# A nanobody against urease subunit gamma

The binder covers a largely helical face of urease subunit gamma from Nitrososphaerota, where hydrophobic side chains lie among charged ones, and reaches across to the target's C-terminal tail. All structures and outcomes here are computational predictions, and real binding may differ.

Target: MIDIQIIIKGEKAQNSFSQKYYYPHESDEEIFFNSVQLVIARIEKKLKINLNEVLTIFLDFLVREHRKKRDIDEIKENLSKLLTHDQVLIGVPELVKKIEFSGRIDLNPKFTIVLNEPILIPEYIIKA

Starting nanobody: EVQLVESGGGLVQAGGSLRLSCVASGIDFTYARLAWYRQPPGNERDWVATIALGATDYADSVKGRFTVSRDNAKNTLYLQMNSLEPEDTATYYCWDVYDKIWGQGTLVTVSS

Predicted complex (target, then binder):
């Protein structure tokens, strides 16, 4: 079960929006995971991805790491290293100045993760 | 549990080639962030190359000669080393950035 709300705040206050990801059953999650594979294929081909594709990748990473029982603070740190400016369309980093994930995965307690400027400049992320 | 095991090191003549392997277990390779480091005799570990989802990068000293790659089906990270020089002599390590785990290393010796 995936029940996550994503709140995005851009550089300007009027560029805020929220999106709900609700997949209560395995069959619903399969539809999500199919879309993830399409985005992964685009990234592997060095194609730049749009805002919705960025959210898809961040949510998939969050879900996988949370199901592995990785600590929330470690998940937050690793999400901040996941994508760089050269992997996204022009303007996407300005639309995603702040991301908040809130809700629950499976029967686990509710959580909140807040990222500031989660899409990095390449020279910071490529080295270990 | 995450484990990394390097192999493929050995003795090679200058100008030669080697391919190193790092077999990983307990890692989901989809999002893995993996790096090669090397430690020359009597020196500290130096960064060589990194591979992540859709991205690779290299130290200036190895650009154009070394290529990092991965095979997700085999959970294996590779380092193809071409045009080897005696200065490339080192123990080579793989590193998992997210899990913070080192491999045990494989020795590469480049003779003139």

Residues are numbered sequentially along each chain, without an antibody numbering scheme. Every swap is in the binder, and each mutant is compared with the parent sequence, the best design up to that point.

## CDR2, the tail and the helical face

D57->Y, in CDR2, is predicted to be helpful. The aspartate touches target I126, whereas the tyrosine lies against both I125 and I126. An aromatic ring probably suits this hydrophobic stretch of tail better than a carboxylate does. The swap enters the parent sequence.

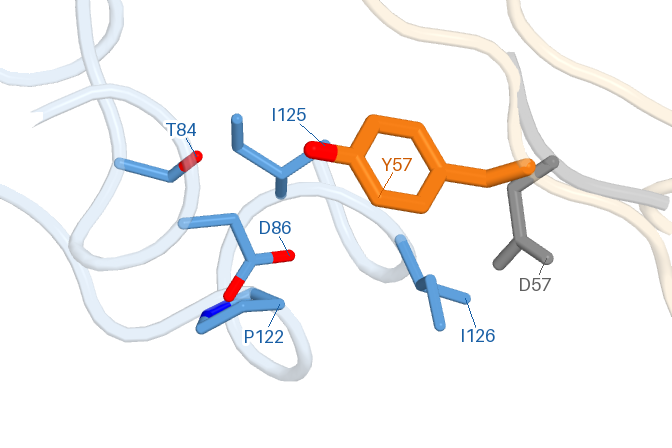
D57->Y near target I125 and I126, with the old side chain gray, the new one orange and target residues blue. The close-ups each come from a single predicted structure, whose polar contacts are dashed; a bond that most other predictions lack is treated as absent in the text.

With D28->A, Y31->F and Y57->R together, predicted affinity decreases sharply. In CDR1, alanine gives up the salt bridge to target R64, and phenylalanine loses the hydrogen bond to target D60 and the packing on F61 and L82. R57 leaves the tail's isoleucines and only grazes target P122. Any of these losses could contribute.

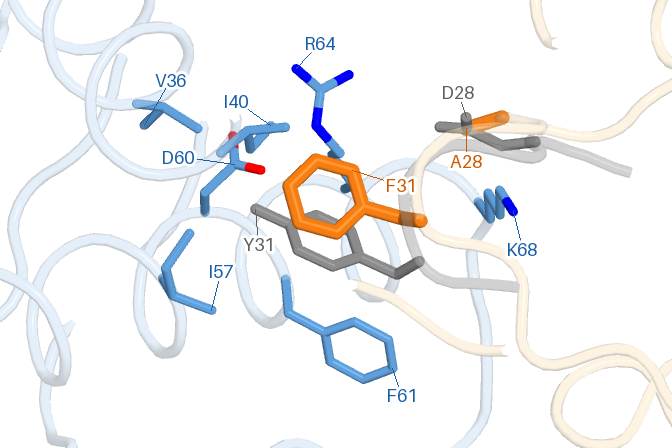
Y31->F and D28->A beside target I57, D60, F61 and R64.

The combination of A55->R, V97->D and D99->N is predicted to be advantageous. Where A55 hardly reaches the target, arginine hydrogen-bonds to the backbone of target K81 and L82, lies along T84 and Q87, and also bonds to Q87. In CDR3, D97 adds a salt bridge to target K81, while N99 holds target R70 by a hydrogen bond instead of a salt bridge. The credit cannot be divided, and all three are carried forward.

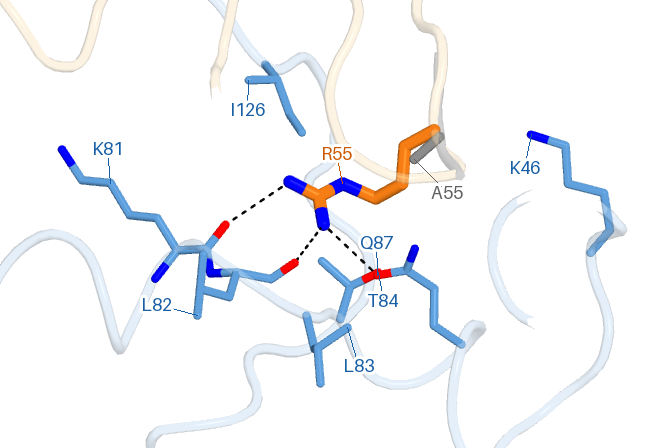
A55->R beside target K81, L82, T84 and Q87.

For R55->T, Y57->F and Y98->H, the predicted effect is negative. Threonine is too short to keep the arginine's hydrogen bonds, a plausible cause. F57 still covers the tail, and H98 stays against target F61, exchanging a hydrogen bond to target R70 for one to N78.

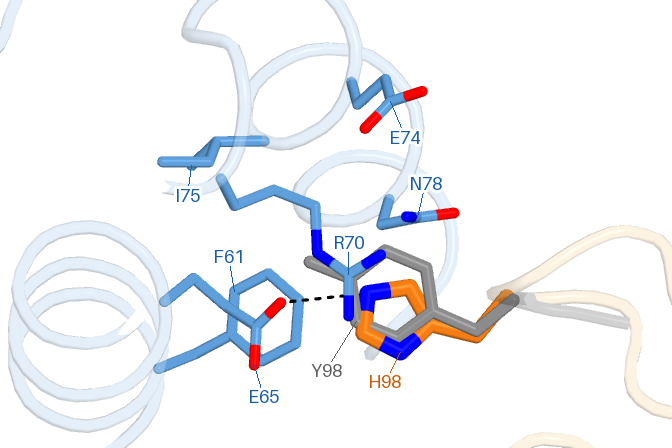
Y98->H among target F61, E65, R70 and N78.

## Around target K81 and F61

The mutant carrying R33->E, A35->L and T50->R is predicted to be harmful. Binder R33 sits close to target K81, so reversing its charge looks attractive, but the glutamate scarcely meets the lysine. L35 finds no lasting contact, and R50 rests on target I126 without the threonine's hydrogen bond to its backbone. The parent sequence stands.

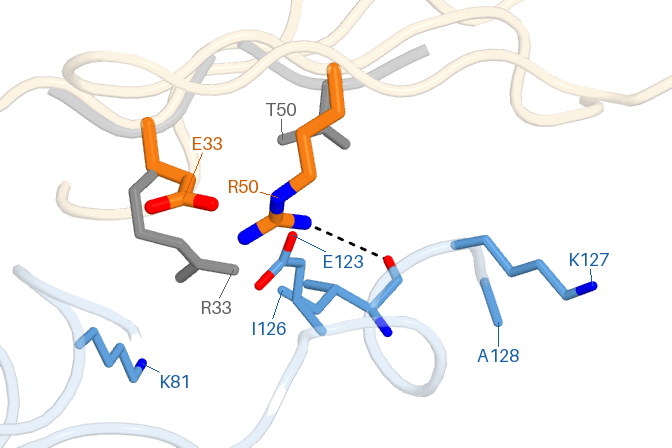
R33->E and T50->R near target K81 and I126.

Y98->F alone is predicted to be tolerated, with essentially no change. The ring loses the tyrosine's hydrogen bond to target E65, but stays on F61 and N78 and picks up K81 and L82. The added packing may offset the missing hydroxyl. The parent sequence keeps tyrosine for now.

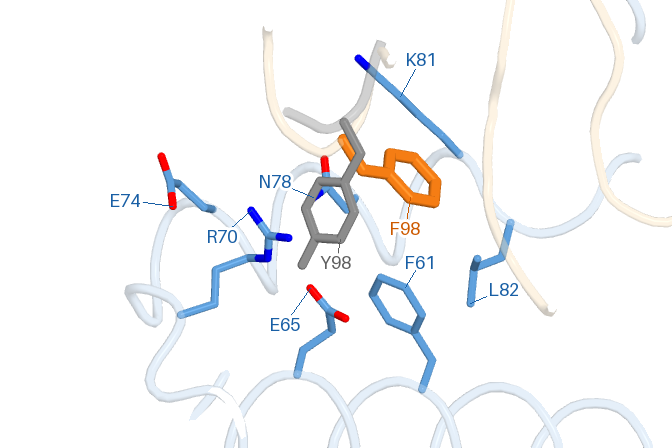
Y98->F among target F61, E65, N78, K81 and L82.

With Y31->F alone, predicted affinity decreases. Phenylalanine still packs against target I57, D60, F61 and L82, but cannot hydrogen-bond to D60 and no longer touches R64. This suggests that the hydroxyl matters here, satisfying a carboxylate at the edge of a hydrophobic patch.

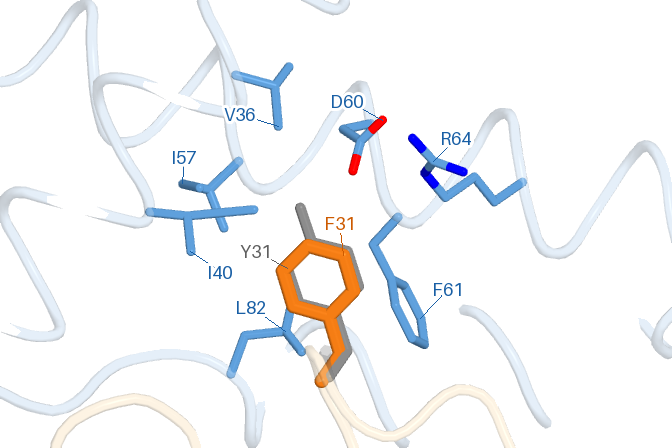
Y31->F against target I57, D60, F61 and L82.

When D28->T, R33->N and Y98->F are combined, predicted affinity increases. D28 by now only brushes target R64 and K68, whereas threonine packs on R64 and hydrogen-bonds to E65. N33 removes a positive charge from beside target K81 and touches I126, and F98 again reaches target K81 and L82. Since Y98->F was neutral alone, the gain probably involves the CDR1 swaps. All three join the parent sequence.

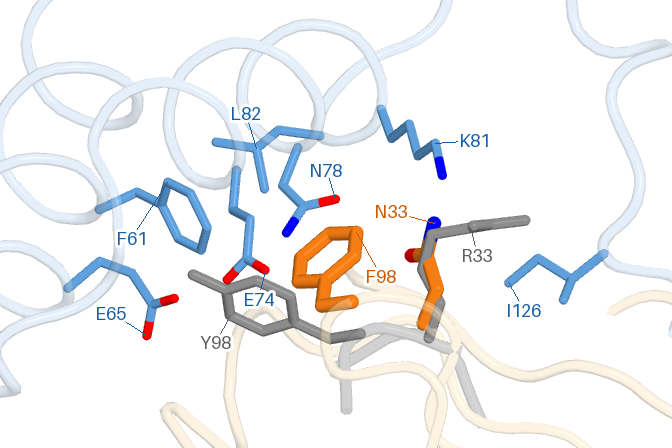
Y98->F and R33->N with target F61, K81, L82 and I126.

## The CDR2 turn and CDR3

L34->Y, G54->V and Y57->W together are predicted to be very damaging. Position 34 makes no stable target contact before or after. Valine touches target I43 and K46 but loses the glycine's backbone hydrogen bond to K46. Tryptophan spreads from target I125 onto T84, Y124 and I126, while binder T28 loses its hold on target R64 and E65. Extra bulk may shift the whole binder or strain its fold.

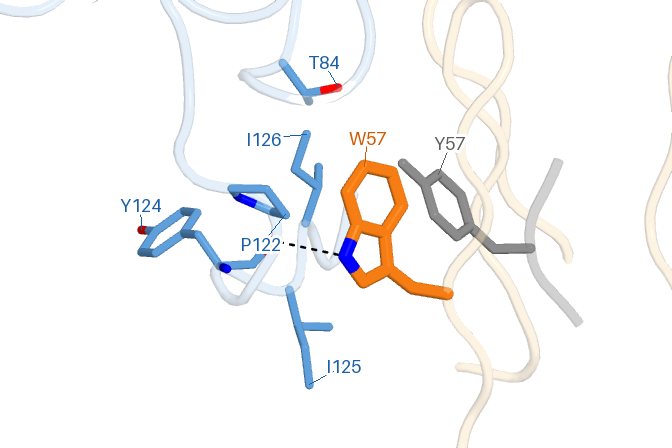
Y57->W beside target T84, Y124, I125 and I126.

The predicted effect of T50->N, L53->R and D97->Y is strongly negative. N50 comes away from target I126, and R53 keeps its backbone hydrogen bond to target Q87 but loses the leucine's packing on I43. Y97 trades the salt bridge with target K81 for contact with K127 and A128. Binder R55 also lets go of the target backbone, so the damage may extend beyond the swapped sites.

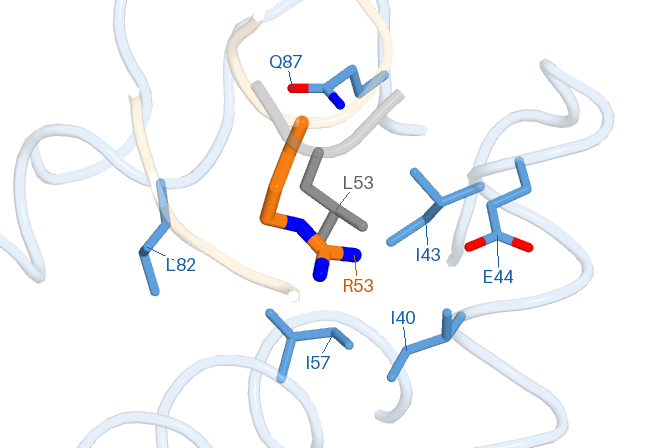
L53->R near target I43, E44 and Q87.

Making Y57->E, F98->S and N99->R is predicted to be harmful. E57 still touches target I125, but serine gives up the ring's packing on target F61, N78, K81 and L82, keeping only a backbone hydrogen bond to N78. R99 replaces a hydrogen bond to target R70 with a like charge beside it. Lost packing and repulsion are both plausible causes.

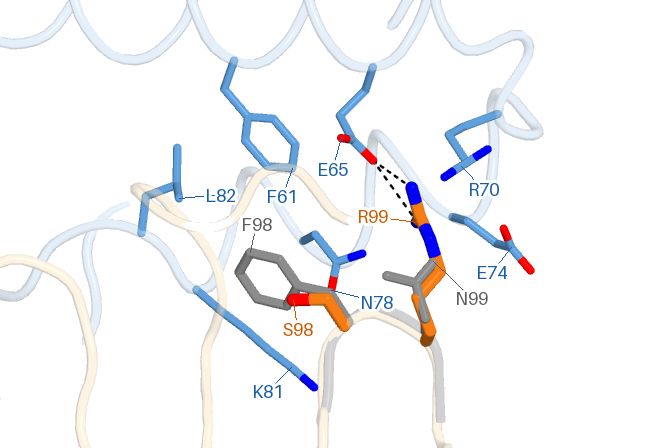
F98->S and N99->R near target F61, R70, N78 and L82.

With I27->W, G54->L and D97->Y, predicted affinity decreases steeply. Position 27 remains at the fringe of the interface. Leucine reaches target I43 and E44 but loses the backbone bond to K46, and Y97 bonds to the backbone of target I126 while giving up the K81 salt bridge. The new contacts apparently do not make up for the old ones.

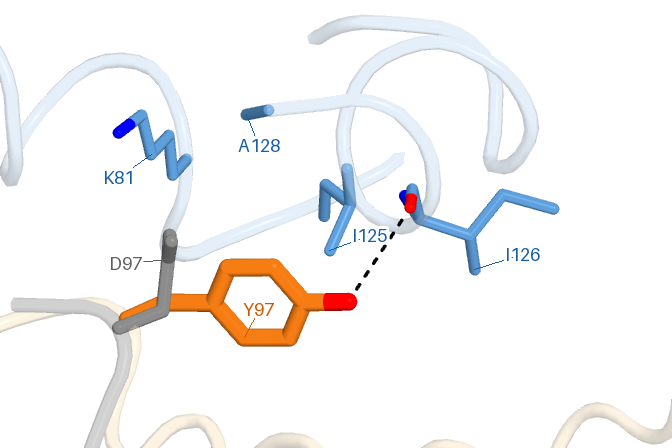
D97->Y between target K81 and the tail residues I126 and A128.

## CDR1 and CDR2 against the helices

The set Y31->E, L53->F and R55->Y is predicted to be severely damaging. The parent's residues engage the target around F61, I43 and Q87 respectively, but the mutant cannot be placed reliably, so its contacts are unknown. A glutamate beside target D60 could be repelled, though that is only chemical reasoning.

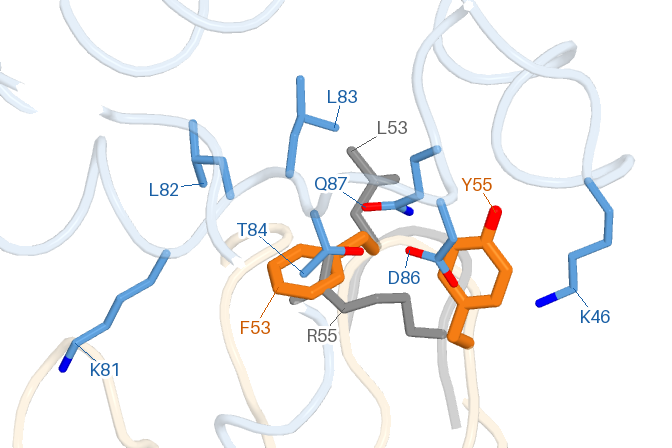
R55->Y and L53->F near target L82, T84 and Q87, with the mutant laid onto the parent's pose.

For Y31->L, T50->I and R55->E, the predicted effect is strongly negative. Leucine touches target I40 and F61 but loses I57, L82 and the bond to D60. I50 drifts off target I126. E55 forms a salt bridge with target K46, seemingly a poor return for the arginine's hydrogen bonds and packing.

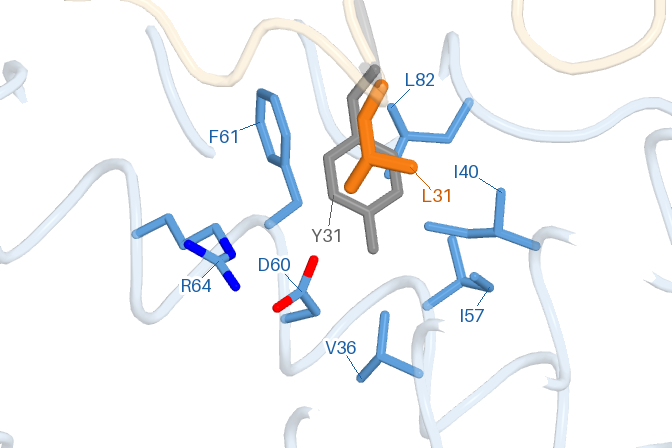
Y31->L among target I40, I57, D60 and F61.

Combining L34->F, T50->I and G54->R is predicted to be very harmful. F34, like the leucine, stays clear of the target, and I50 keeps the contact with target I126. R54 packs on target I43 and E44, exchanging the backbone bond to K46 for a bond to the E44 backbone. These contacts hardly explain so large a drop. The turn may need glycine's flexibility, or F34 may disturb the binder's core.

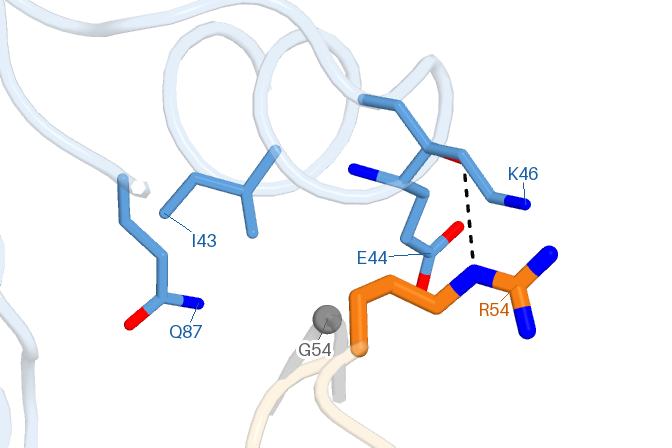
G54->R beside target I43, E44 and K46.

With Y31->H alone, predicted affinity decreases. Histidine preserves the hydrogen bond to target D60 and the packing on F61 and L82, but loses I57, and binder T30 slips off target I40. Taken with the phenylalanine result, this suggests that the site needs both tyrosine's reach and its hydroxyl.

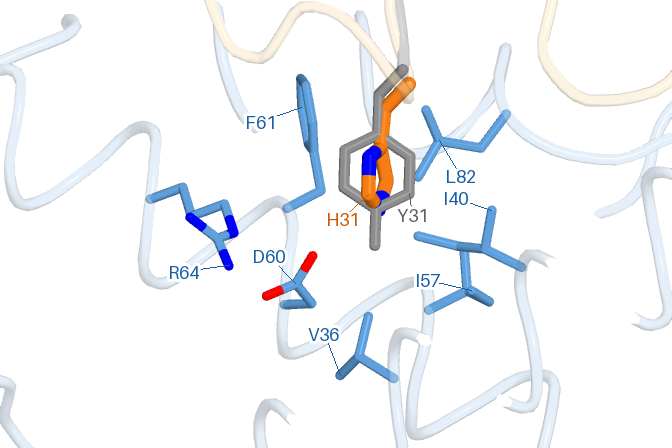
Y31->H against target I57, D60, F61 and L82.

I27->M, T30->S and L53->P together are predicted to be highly damaging. M27 remains peripheral, and serine, lacking threonine's methyl group, nearly loses target I40. Proline keeps the backbone bond to target Q87 but not the packing on I43. Hydrophobic cover of this helix thins, and proline may also distort CDR2.

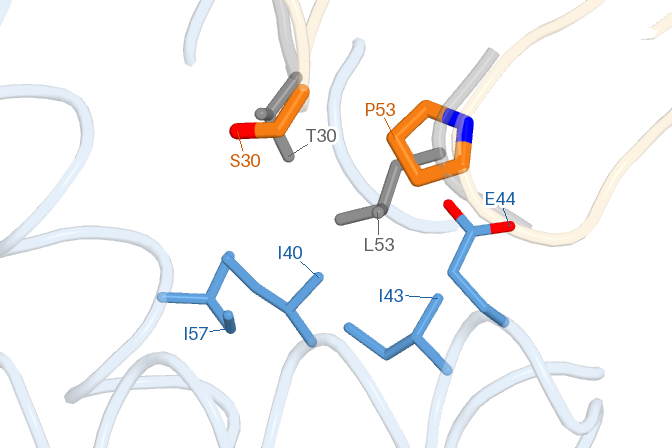
L53->P and T30->S near target I40 and I43.

## The whole interface

The best design carries D28->T, R33->N, A55->R, D57->Y, V97->D, Y98->F and D99->N. Its modelled interface is confident, and its predicted affinity is far higher than that of the starting nanobody.

Final nanobody: EVQLVESGGGLVQAGGSLRLSCVASGITFTYANLAWYRQPPGNERDWVATIALGRTYYADSVKGRFTVSRDNAKNTLYLQMNSLEPEDTATYYCWDDFNKIWGQGTLVTVSS

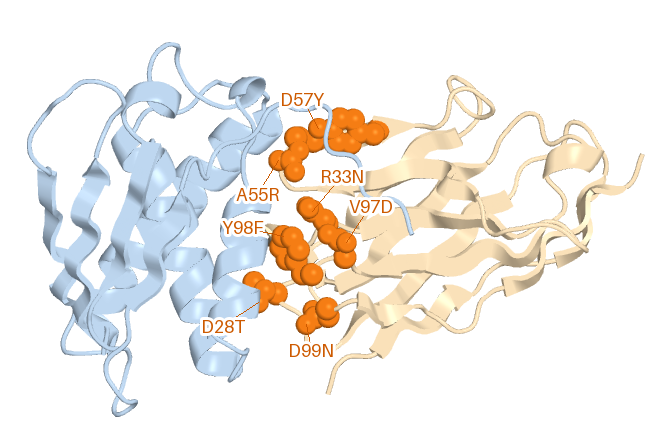
The final complex, with the target pale blue, the binder pale orange and side chains that differ from the start as orange spheres.

The predictions favor aromatic rings on the patch around target F61 and L82: tyrosine at binder position 31, bonded to target D60, and phenylalanine or tyrosine at 98. They also favor tyrosine over aspartate at 57, against the hydrophobic tail, where framework Y37 and W47 lend support.

The remaining preferences rest on combined swaps and are less certain. They are a long hydrogen-bond donor, arginine, at 55 for the target's K81 and L82 backbone and Q87, and aspartate at 97 opposite target K81. Small, neutral polar residues suit 28, 33 and 99, while T30 and L53 cover target I40 and I43, and T50 rests on target I126.

The predictions argue against replacing Y31, enlarging G54 or L34, shrinking the ring at 98 to serine, and placing positive charge next to target K81 or R70. Larger side chains that add contacts at the cost of established hydrogen bonds or salt bridges are not favored on this surface.